# Reading a Minibinder Interface on Biotin Synthase

The target is biotin synthase from *Clostridium beijerinckii*, an enzyme that completes the making of biotin; the sequence shown may be only one domain of it.

Target sequence: MEKLAEEIINGRRLTRSDDLEFLLTCDLKKICDGANKIRKTLCGESVDLCTIINGRSGKCSENCKFCAQSNHHKTEIKKYDFLDPNVILKDCKKNEANGVHRYSIVTAGRALVGSDFDKAVQAYKMMNKECSINLCASHGFLSEEQFVLLKEAGVTMYHANIETSKRNFHNICTTHSYDDKIKEIKLAQNAGLKVCSGGIIGMGETWYDRIDMAISLSELGVISIPINVLMPIKGTPLENLKRISNYDILRTIAIFRYINPTAYIRMAAGRTYFEDGGIEIFQSGSNATITGDMLTTVGNNTCQDKIMLQTLGFSI

The binder is a minibinder of 65 residues with four helices.

Starting design: SDDIYDGFAALFDDMFEDYGGDPEFFEKYLGLDDELLEEFFSDDFDYENNEVFKQIYEQMLLFSM

A model of the two together, with the target as the first chain:
């Protein structure tokens, strides 16, 4: 592992044609130490902190009164407004003052369209004018014109996760193909946006699926790779489901660093499985994480994250 | 404030649309079955003091990134 880490530092890149089986069988400490060395040498000692805001977390408008009228299909008739751009700007300024490096408006759904997309563009323009924070966006399957509008508004990175391997994609998503996600990523890149793309582990996928995902992301030239861990939640029907082990999480992070040596390896869901805000994660090849006061249940807030990372010797 | 509740409801509706109205995704990967949905969308639900709700909402938000 140490020899391979030096080869990668010196310019070697792992591909689909390489024999990668040893990444699965080698000693965990050795692969994590090698990944940490690659990160330190090629990415430096800084950790990239990002936060998100749910763009559709505004109060119900006229339709909220309708939902309160005992309709049997509340969710079918309820519409949630896109947030007031001034609320977004205020939250962005707060996070910038707290030392967060990236701020993203997130909207789920196939694509953000119409007046809601116009409000998002307005919010990005306001943040670009009044903040220095890096702006990111996650708004679904946008058109080429919409990507150009985001870039002109000051957005520099677009989030478009591949979620899993090509072979496994149909097991988690039936409304889109894996190739649709690839087209989305390429369309964003063609508009001049950098791409943040990753996926979810612990959903029953194999180790070969995790390696295939890491290789596919390298081939796409993505610069930021969020890793989400499926967390079976106590008090749900999943509470007795065997979760992915911390050893397997750390091995995944290390493998992703070996395969994507210059990318941000971003810890998302699952950091709370580790003590002290996830110290081991950042010592195993990760150099990025999601932070912020919106993460309310079991994670550190932004202040605690900065302290933990500075104690480990990272620059913030 | 009700911002967390409204954000959850919007995120659920949007993610439900993304997965083609497939309730199997939410139950299989988030543990969000019909019983929990009825509880979470009830008028008297105390989302601020419910750890199950907070954890599900946070995981949904992170997956939507």
């Amino acid at each position: 592992m140490e020899k391979l880490a030096e080869e990668i530092i010196n310019g070697r890149r792992l591909t689909r044609s390489d024999d990668l089986e040893f990444l699965l069988t080698c000693d965990l400490k050795k692969i994590c130490d090698g990944a940490n060395k690659i990160r330190k040498t090629l990415c430096g000692e800084s950790v990239d902190l990002c936060t998100i805001i749910n763009g559709r977390s505004g109060k119900c408008s006229e339709n909220c009164k309708f939902c309160a009228q005992s309709n049997h299909h509340k969710t079918e008739i309820k519409k949630y407004d896109f947030l007031d751009p001034n609320v977004i700007l205020k939250d962005c300024k707060k996070n910038e003052a707290n030392g967060v490096h990236r701020y993203s408006i997130v909207t789920a759904g196939r694509a953000l369209v119409g007046s809601d997309f116009d409000k998002a563009v307005q919010a990005y323009k306001m943040m670009n004018k009044e903040c220095s924070i890096n702006l990111c966006a996650s708004h679904g399957f946008l058109s080429e014109e919409q990507f150009v509008l985001l870039k002109e508004a000051g957005v520099t990175m677009y989030h478009a996760n591949i979620e899993t391997s090509k072979r496994n994609f149909h097991n988690i998503c039936t409304t889109h193909s894996y190739d649709d996600k690839i087209k989305e990523i390429k369309l964003a890149q063609n508009a001049g946006l950098k791409v943040c793309s990753g996926g979810i582990i612990g959903m029953g996928e194999t180790w070969y699926d995790r390696i295939d995902m890491a290789i596919s992301l390298s081939e796409l030239g993505v610069i930021s790779i969020p890793i989400n861990v499926l967390m079976p939640i106590k008090g749900t029907p999943l509470e007795n489901l065997k979760r992915i082990s911390n050893y397997d999480i750390l091995r995944t992070i290390a493998i992703f660093r070996y395969i994507n040596p210059t990318a941000y390896i971003r810890m998302a869901a699952g950091r709370t499985y580790f003590e002290d805000g996830g110290i081991e994660i950042f010592q195993s090849g990760s150099n990025a994480t999601i932070t912020g006061d919106m993460l309310t249940t079991v994670g550190n807030n932004t202040c605690q994250d900065k302290i933990m990372l500075q104690t480990l010797g990272f620059s913030i | 404030s009700d911002d967390i509740y409204d954000g959850f409801a919007a995120l659920f509706d949007d993610m439900f649309e993304d997965y083609g109205g497939d309730p199997e995704f939410f139950e299989k990967y988030l543990g969000l079955d019909d019983e929990l949905l009825e509880e979470f969308f009830s008028d008297d639900f105390d989302y601020e003091n419910n750890e199950v709700f907070k954890q599900i909402y946070e995981q949904m938000l992170l997956f939507s990134m």

Helices 1 and 4 supply most of its contacts. On helix 1, A9 and A10 lie against the target's Y80, and D14 forms a salt bridge with the target's R56. On helix 2, Y29 sits among the target's I172, M203 and L230. Helix 4 runs past the target's I233 and ends with L61, L62 and F63 against a largely hydrophobic region. Every structure and outcome here is computed by a prediction model, not measured, and real binding may differ.

1. D3 lies near the start of helix 1, close to the target's S57. What does the replacement D3I do? It is predicted to boost binding, so this mutant becomes the current lead. D3 makes only slight contact with S57, whereas I3 packs against both S57 and L83 of the target. A likely reason is that a hydrophobic side chain suits L83 better than a charged one.

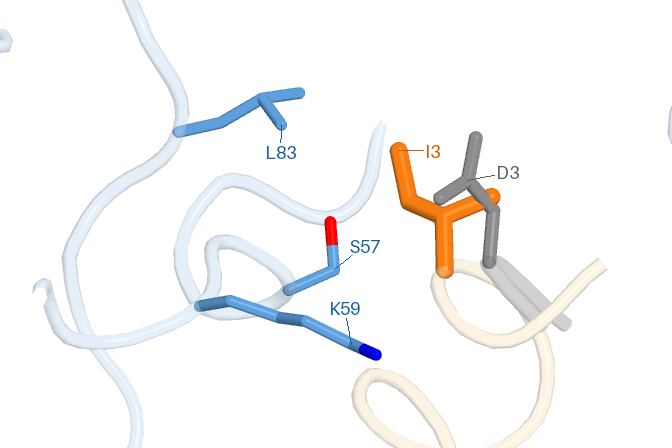
Close-up of D3I with the target's S57, K59 and L83; the old side chain is gray, the new one orange and the target's residues blue. In every panel, a dashed line is a polar contact in that particular model; the description keeps to bonds found in a majority of the models.

2. On helix 4, E51 sits at the edge of the interface, near the target's T297. What follows from E51K, which reverses its charge? The replacement is predicted to be harmful, and the current lead stays. E51 only grazes T297, but K51 holds no steady contact with the target, and the binder's Q55 loses its own contact with T297. The lost contacts fit the result, though they are small.

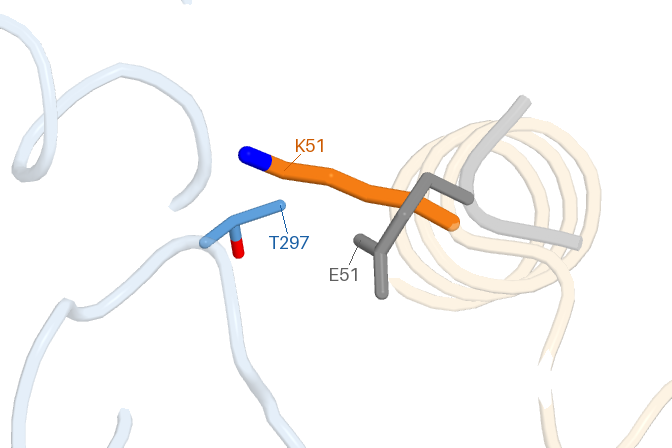
Close-up of E51K beside the target's T297.

3. A9, on helix 1, rests against the target's Y80. Can this small residue become a long, charged one through A9K? The replacement is predicted to be harmless, with no real gain, so it is not carried forward. K9 still packs against Y80, perhaps because lysine's long carbon chain can lie against a ring. Elsewhere, the binder's I3 loses L83 and its M65 loses H159.

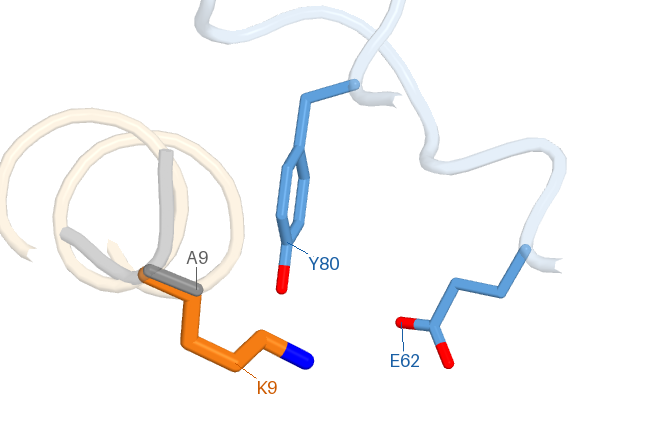
Close-up of A9K with the target's E62 and Y80.

4. Two acidic residues near the binder's start, D2 and D6, face the target's K59, while Q55 on helix 4 packs on I233, T297 and V298. How does D2N + D6E + Q55L fare? This mutant is predicted to diminish binding, and the current lead is kept. N2 loses the salt bridge that D2 makes with K59, as expected of a side chain without charge. E6 still packs on K59, and L55 keeps I233 and T297 but not V298. The three replacements cannot be judged separately.

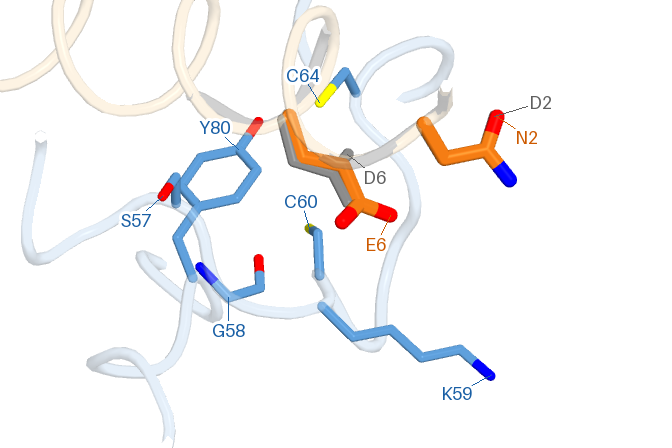
Close-up of D2N and D6E with the target's S57, G58, K59, C60, C64 and Y80.

5. Y29 on helix 2 nestles among the target's I172, M203 and L230. What happens with Y29E + Q55L? The pair is predicted to be very harmful, and the current lead stands. E29 gives up all three of those contacts and merely grazes L241, while L55 again keeps I233 and T297 without V298. The binder's I3 also loses L83. A charged glutamate probably suits that hydrophobic group poorly, although Q55L may share the blame.

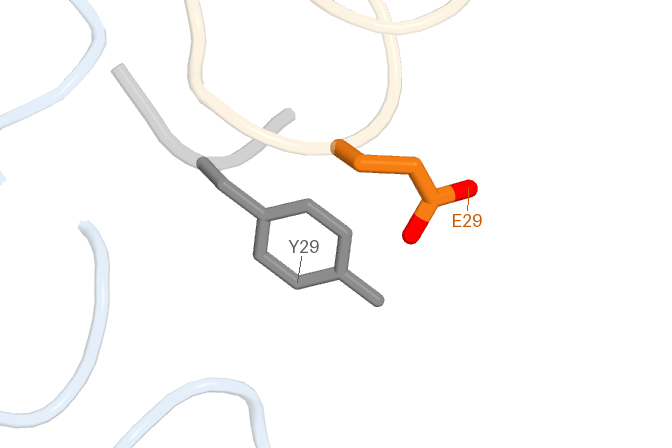
Close-up of Y29E, with the old binder laid onto the new pose and no target residue close enough to be drawn.

6. V52, on helix 4, packs against the target's G235. Does the larger, aromatic side chain of V52F serve better there? No: the replacement is predicted to be harmful and is dropped. F52 keeps G235 and adds K234, so the contacts alone do not explain the loss.

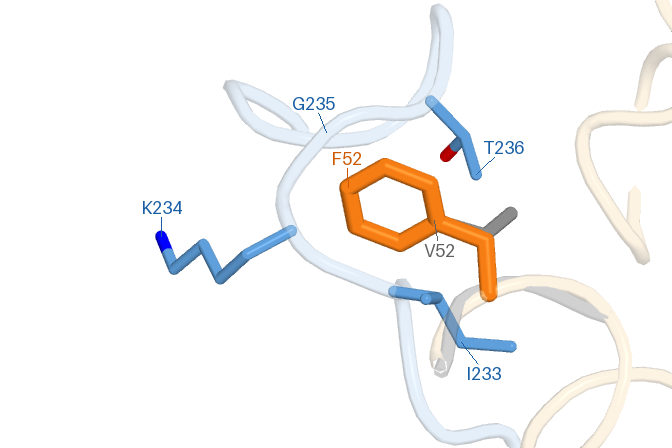
Close-up of V52F with the target's I233, K234, G235 and T236.

7. Helix 4 places I56 on the target's I233 and L62 on A269, I290 and L295. What is the effect of I56V + L62H? Together they are predicted to diminish binding, leaving the current lead in place. V56 still packs on I233. H62 keeps its backbone hydrogen bond to N228 and its packing on A269 and I290, but exchanges L295 for M294. Nearby, E58 loses hydrogen bonds to the backbone of T296 and T297. Histidine's polarity may suit this hydrophobic region less well, but the two replacements are not separated.

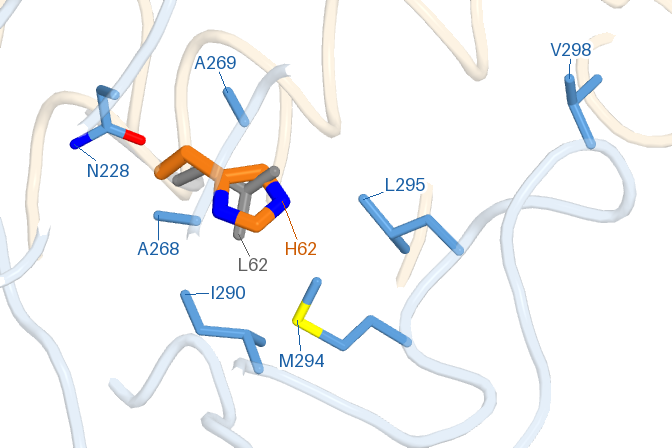
Close-up of L62H with the target's N228, A268, A269, I290, M294, L295 and V298.

8. M15 lies near the target's A108, K28 near L238, and I56 on I233. What does M15Y + K28Q + I56W bring? This mutant is predicted to be far worse at binding, so the current lead remains. Y15 loses its slight contact, Q28 still grazes L238, and W56 still packs on I233. Meanwhile, the binder's I3 loses L83 and its D33 loses P237. Tryptophan's extra bulk may disturb the fit, but no single replacement can be blamed.

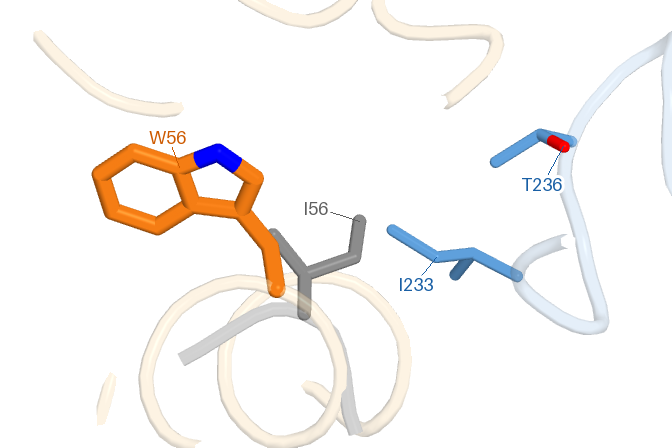
Close-up of I56W with the target's I233 and T236.

9. L36, on the short helix 3, packs on the target's T236. Is a polar ring tolerated here, as in L36H? It is predicted to be harmless, neither better nor worse, and the current lead is unchanged. H36 gives up T236, but its side chain forms a hydrogen bond to the backbone of G235. One polar contact may thus make up for the lost packing.

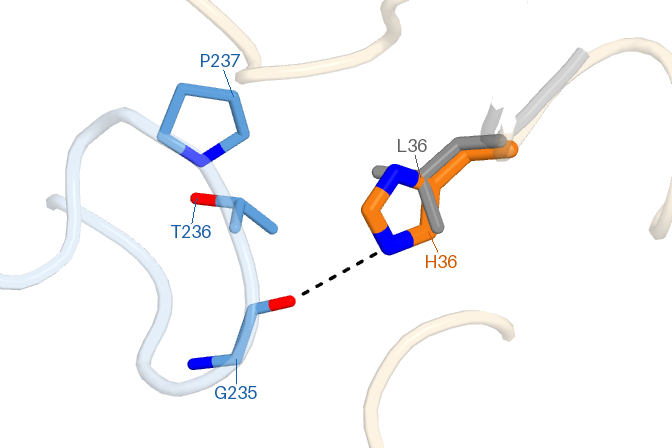
Close-up of L36H with the target's G235, T236 and P237.

10. D14 on helix 1 pairs with the target's R56 and packs on A108 and G109. Does D14E + Q55E, adding length at one site and charge at the other, alter the outcome? The pair is predicted to make no real difference, and the current lead stays. E14 keeps the salt bridge, plausibly because it is still negatively charged, and its side chain adds a hydrogen bond to the backbone of A108. E55 retains Q55's contacts with I233, T297 and V298.

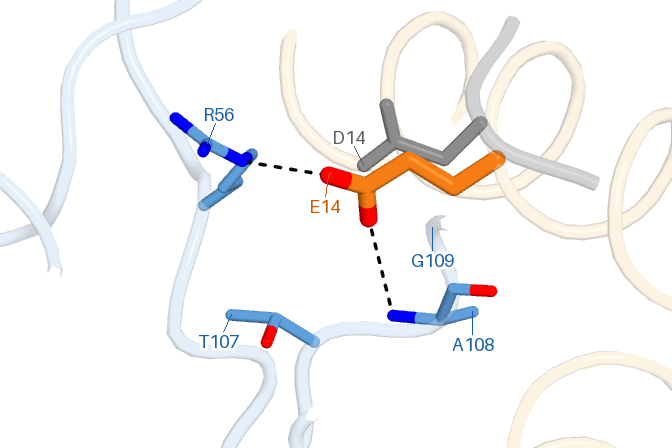
Close-up of D14E with the target's R56, T107, A108 and G109.

11. Y19, at the end of helix 1, brushes the target's I172 and C173 among others, and K54 on helix 4 packs on T297. What comes of Y19Q + K54Y? The pair is predicted to be helpful, and this mutant becomes the current lead. Yet Q19 touches only I172 and T175, lightly, and Y54 trades T297 for a slight contact with L295. The contacts do not explain the gain, nor show which replacement supplies it.

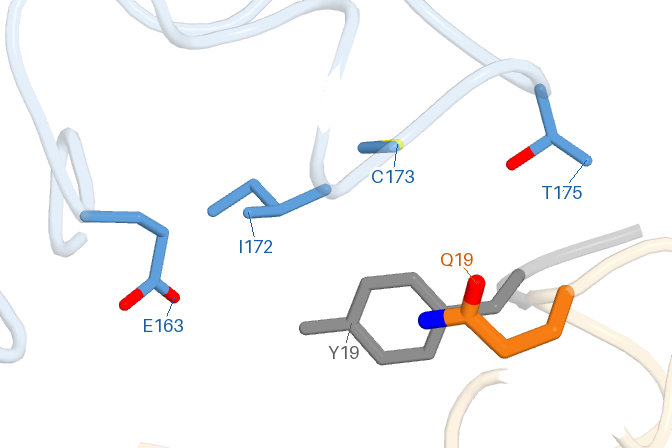
Close-up of Y19Q with the target's E163, I172, C173 and T175.

12. S64, near the end of helix 4, packs on the target's A108. Can it lose its hydroxyl group, as in S64A? The replacement is predicted to be harmful, and the current lead is retained. A64 loses the packing on A108, although its backbone now forms a hydrogen bond to S138 and the binder's D18 gains one to the backbone of R110. These mixed changes leave the result largely unexplained.

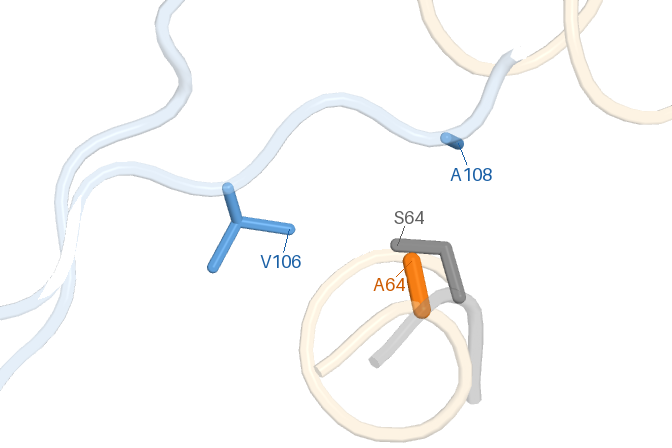
Close-up of S64A with the target's V106 and A108.

13. Q55 packs on the target's I233. What if it becomes a large aromatic residue through Q55Y alone? This is predicted to diminish binding, so the current lead holds. Y55 keeps I233 and gains M231, including a hydrogen bond to its backbone. But the binder's Q59 loses its own hydrogen bond there, I56 loses I233, and L62 loses I290. The bulkier side chain seems to gain contacts at its neighbors' expense.

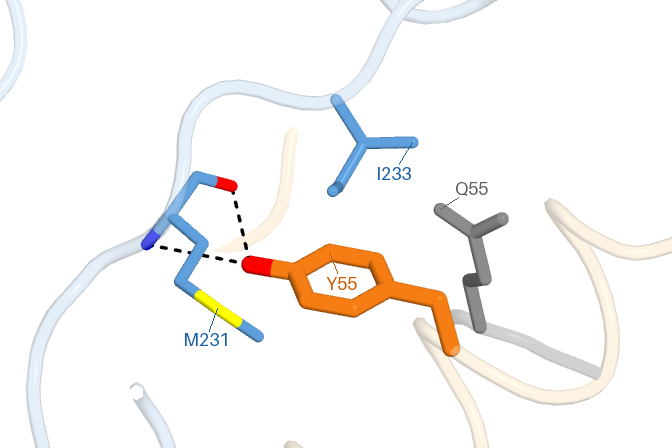
Close-up of Q55Y with the target's M231 and I233.

14. A9 packs on Y80, L30 on helix 2 lies near I233, T236 and L238, and F63 on helix 4 packs on I200, N228 and L230. How does A9K + L30F + F63W perform? The mutant is predicted to boost binding and becomes the current lead. K9 keeps Y80, and F30 keeps the same light contacts. W63 holds I200 but loses N228 and L230, while the binder's Q59 gains I233. A9K alone was predicted harmless in an earlier lead, so the gain may come from L30F, F63W or the combination; the contacts do not settle it.

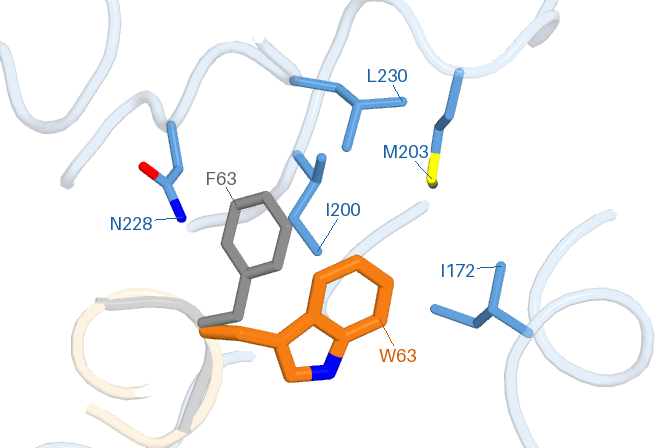
Close-up of F63W with the target's I172, I200, M203, N228 and L230.

This last mutant is the overall best, carrying D3I, A9K, Y19Q, L30F, K54Y and F63W, and is predicted to bind far better than the starting design.

Final design: SDIIYDGFKALFDDMFEDQGGDPEFFEKYFGLDDELLEEFFSDDFDYENNEVFYQIYEQMLLWSM

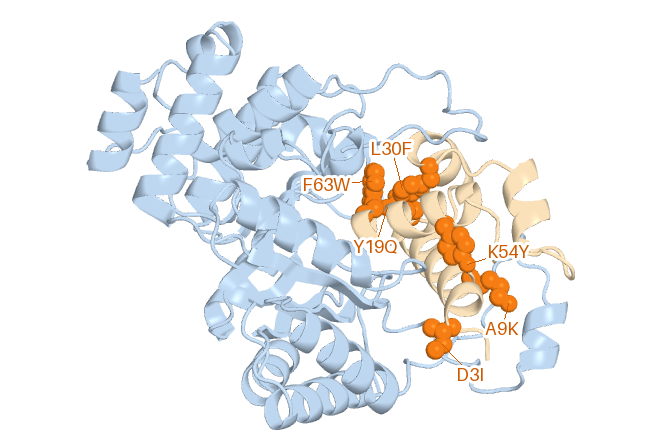
The whole final complex, with the target pale blue, the binder pale orange, and the side chains that differ from the start as orange spheres.

What does this target want from a binder? The predictions favor a hydrophobic residue at position 3, beside L83, and an acid at position 14, opposite R56. They favor keeping the aromatic Y29 among I172, M203 and L230, and probably the hydrophobic L62 against A269 and I290, though both were changed only alongside other residues. An aromatic residue suits position 63, where phenylalanine serves and tryptophan belongs to the best mutant. Positions 9 and 36 are more tolerant: alanine or lysine works at the first, leucine or histidine at the second. On helix 4, the predictions favor keeping E51, V52 and S64, and avoiding tyrosine at position 55, where glutamine serves well. Charge among the hydrophobic residues around Y29 and added bulk along helix 4 are risks, but not fixed rules, since K54Y and F63W both belong to the best design.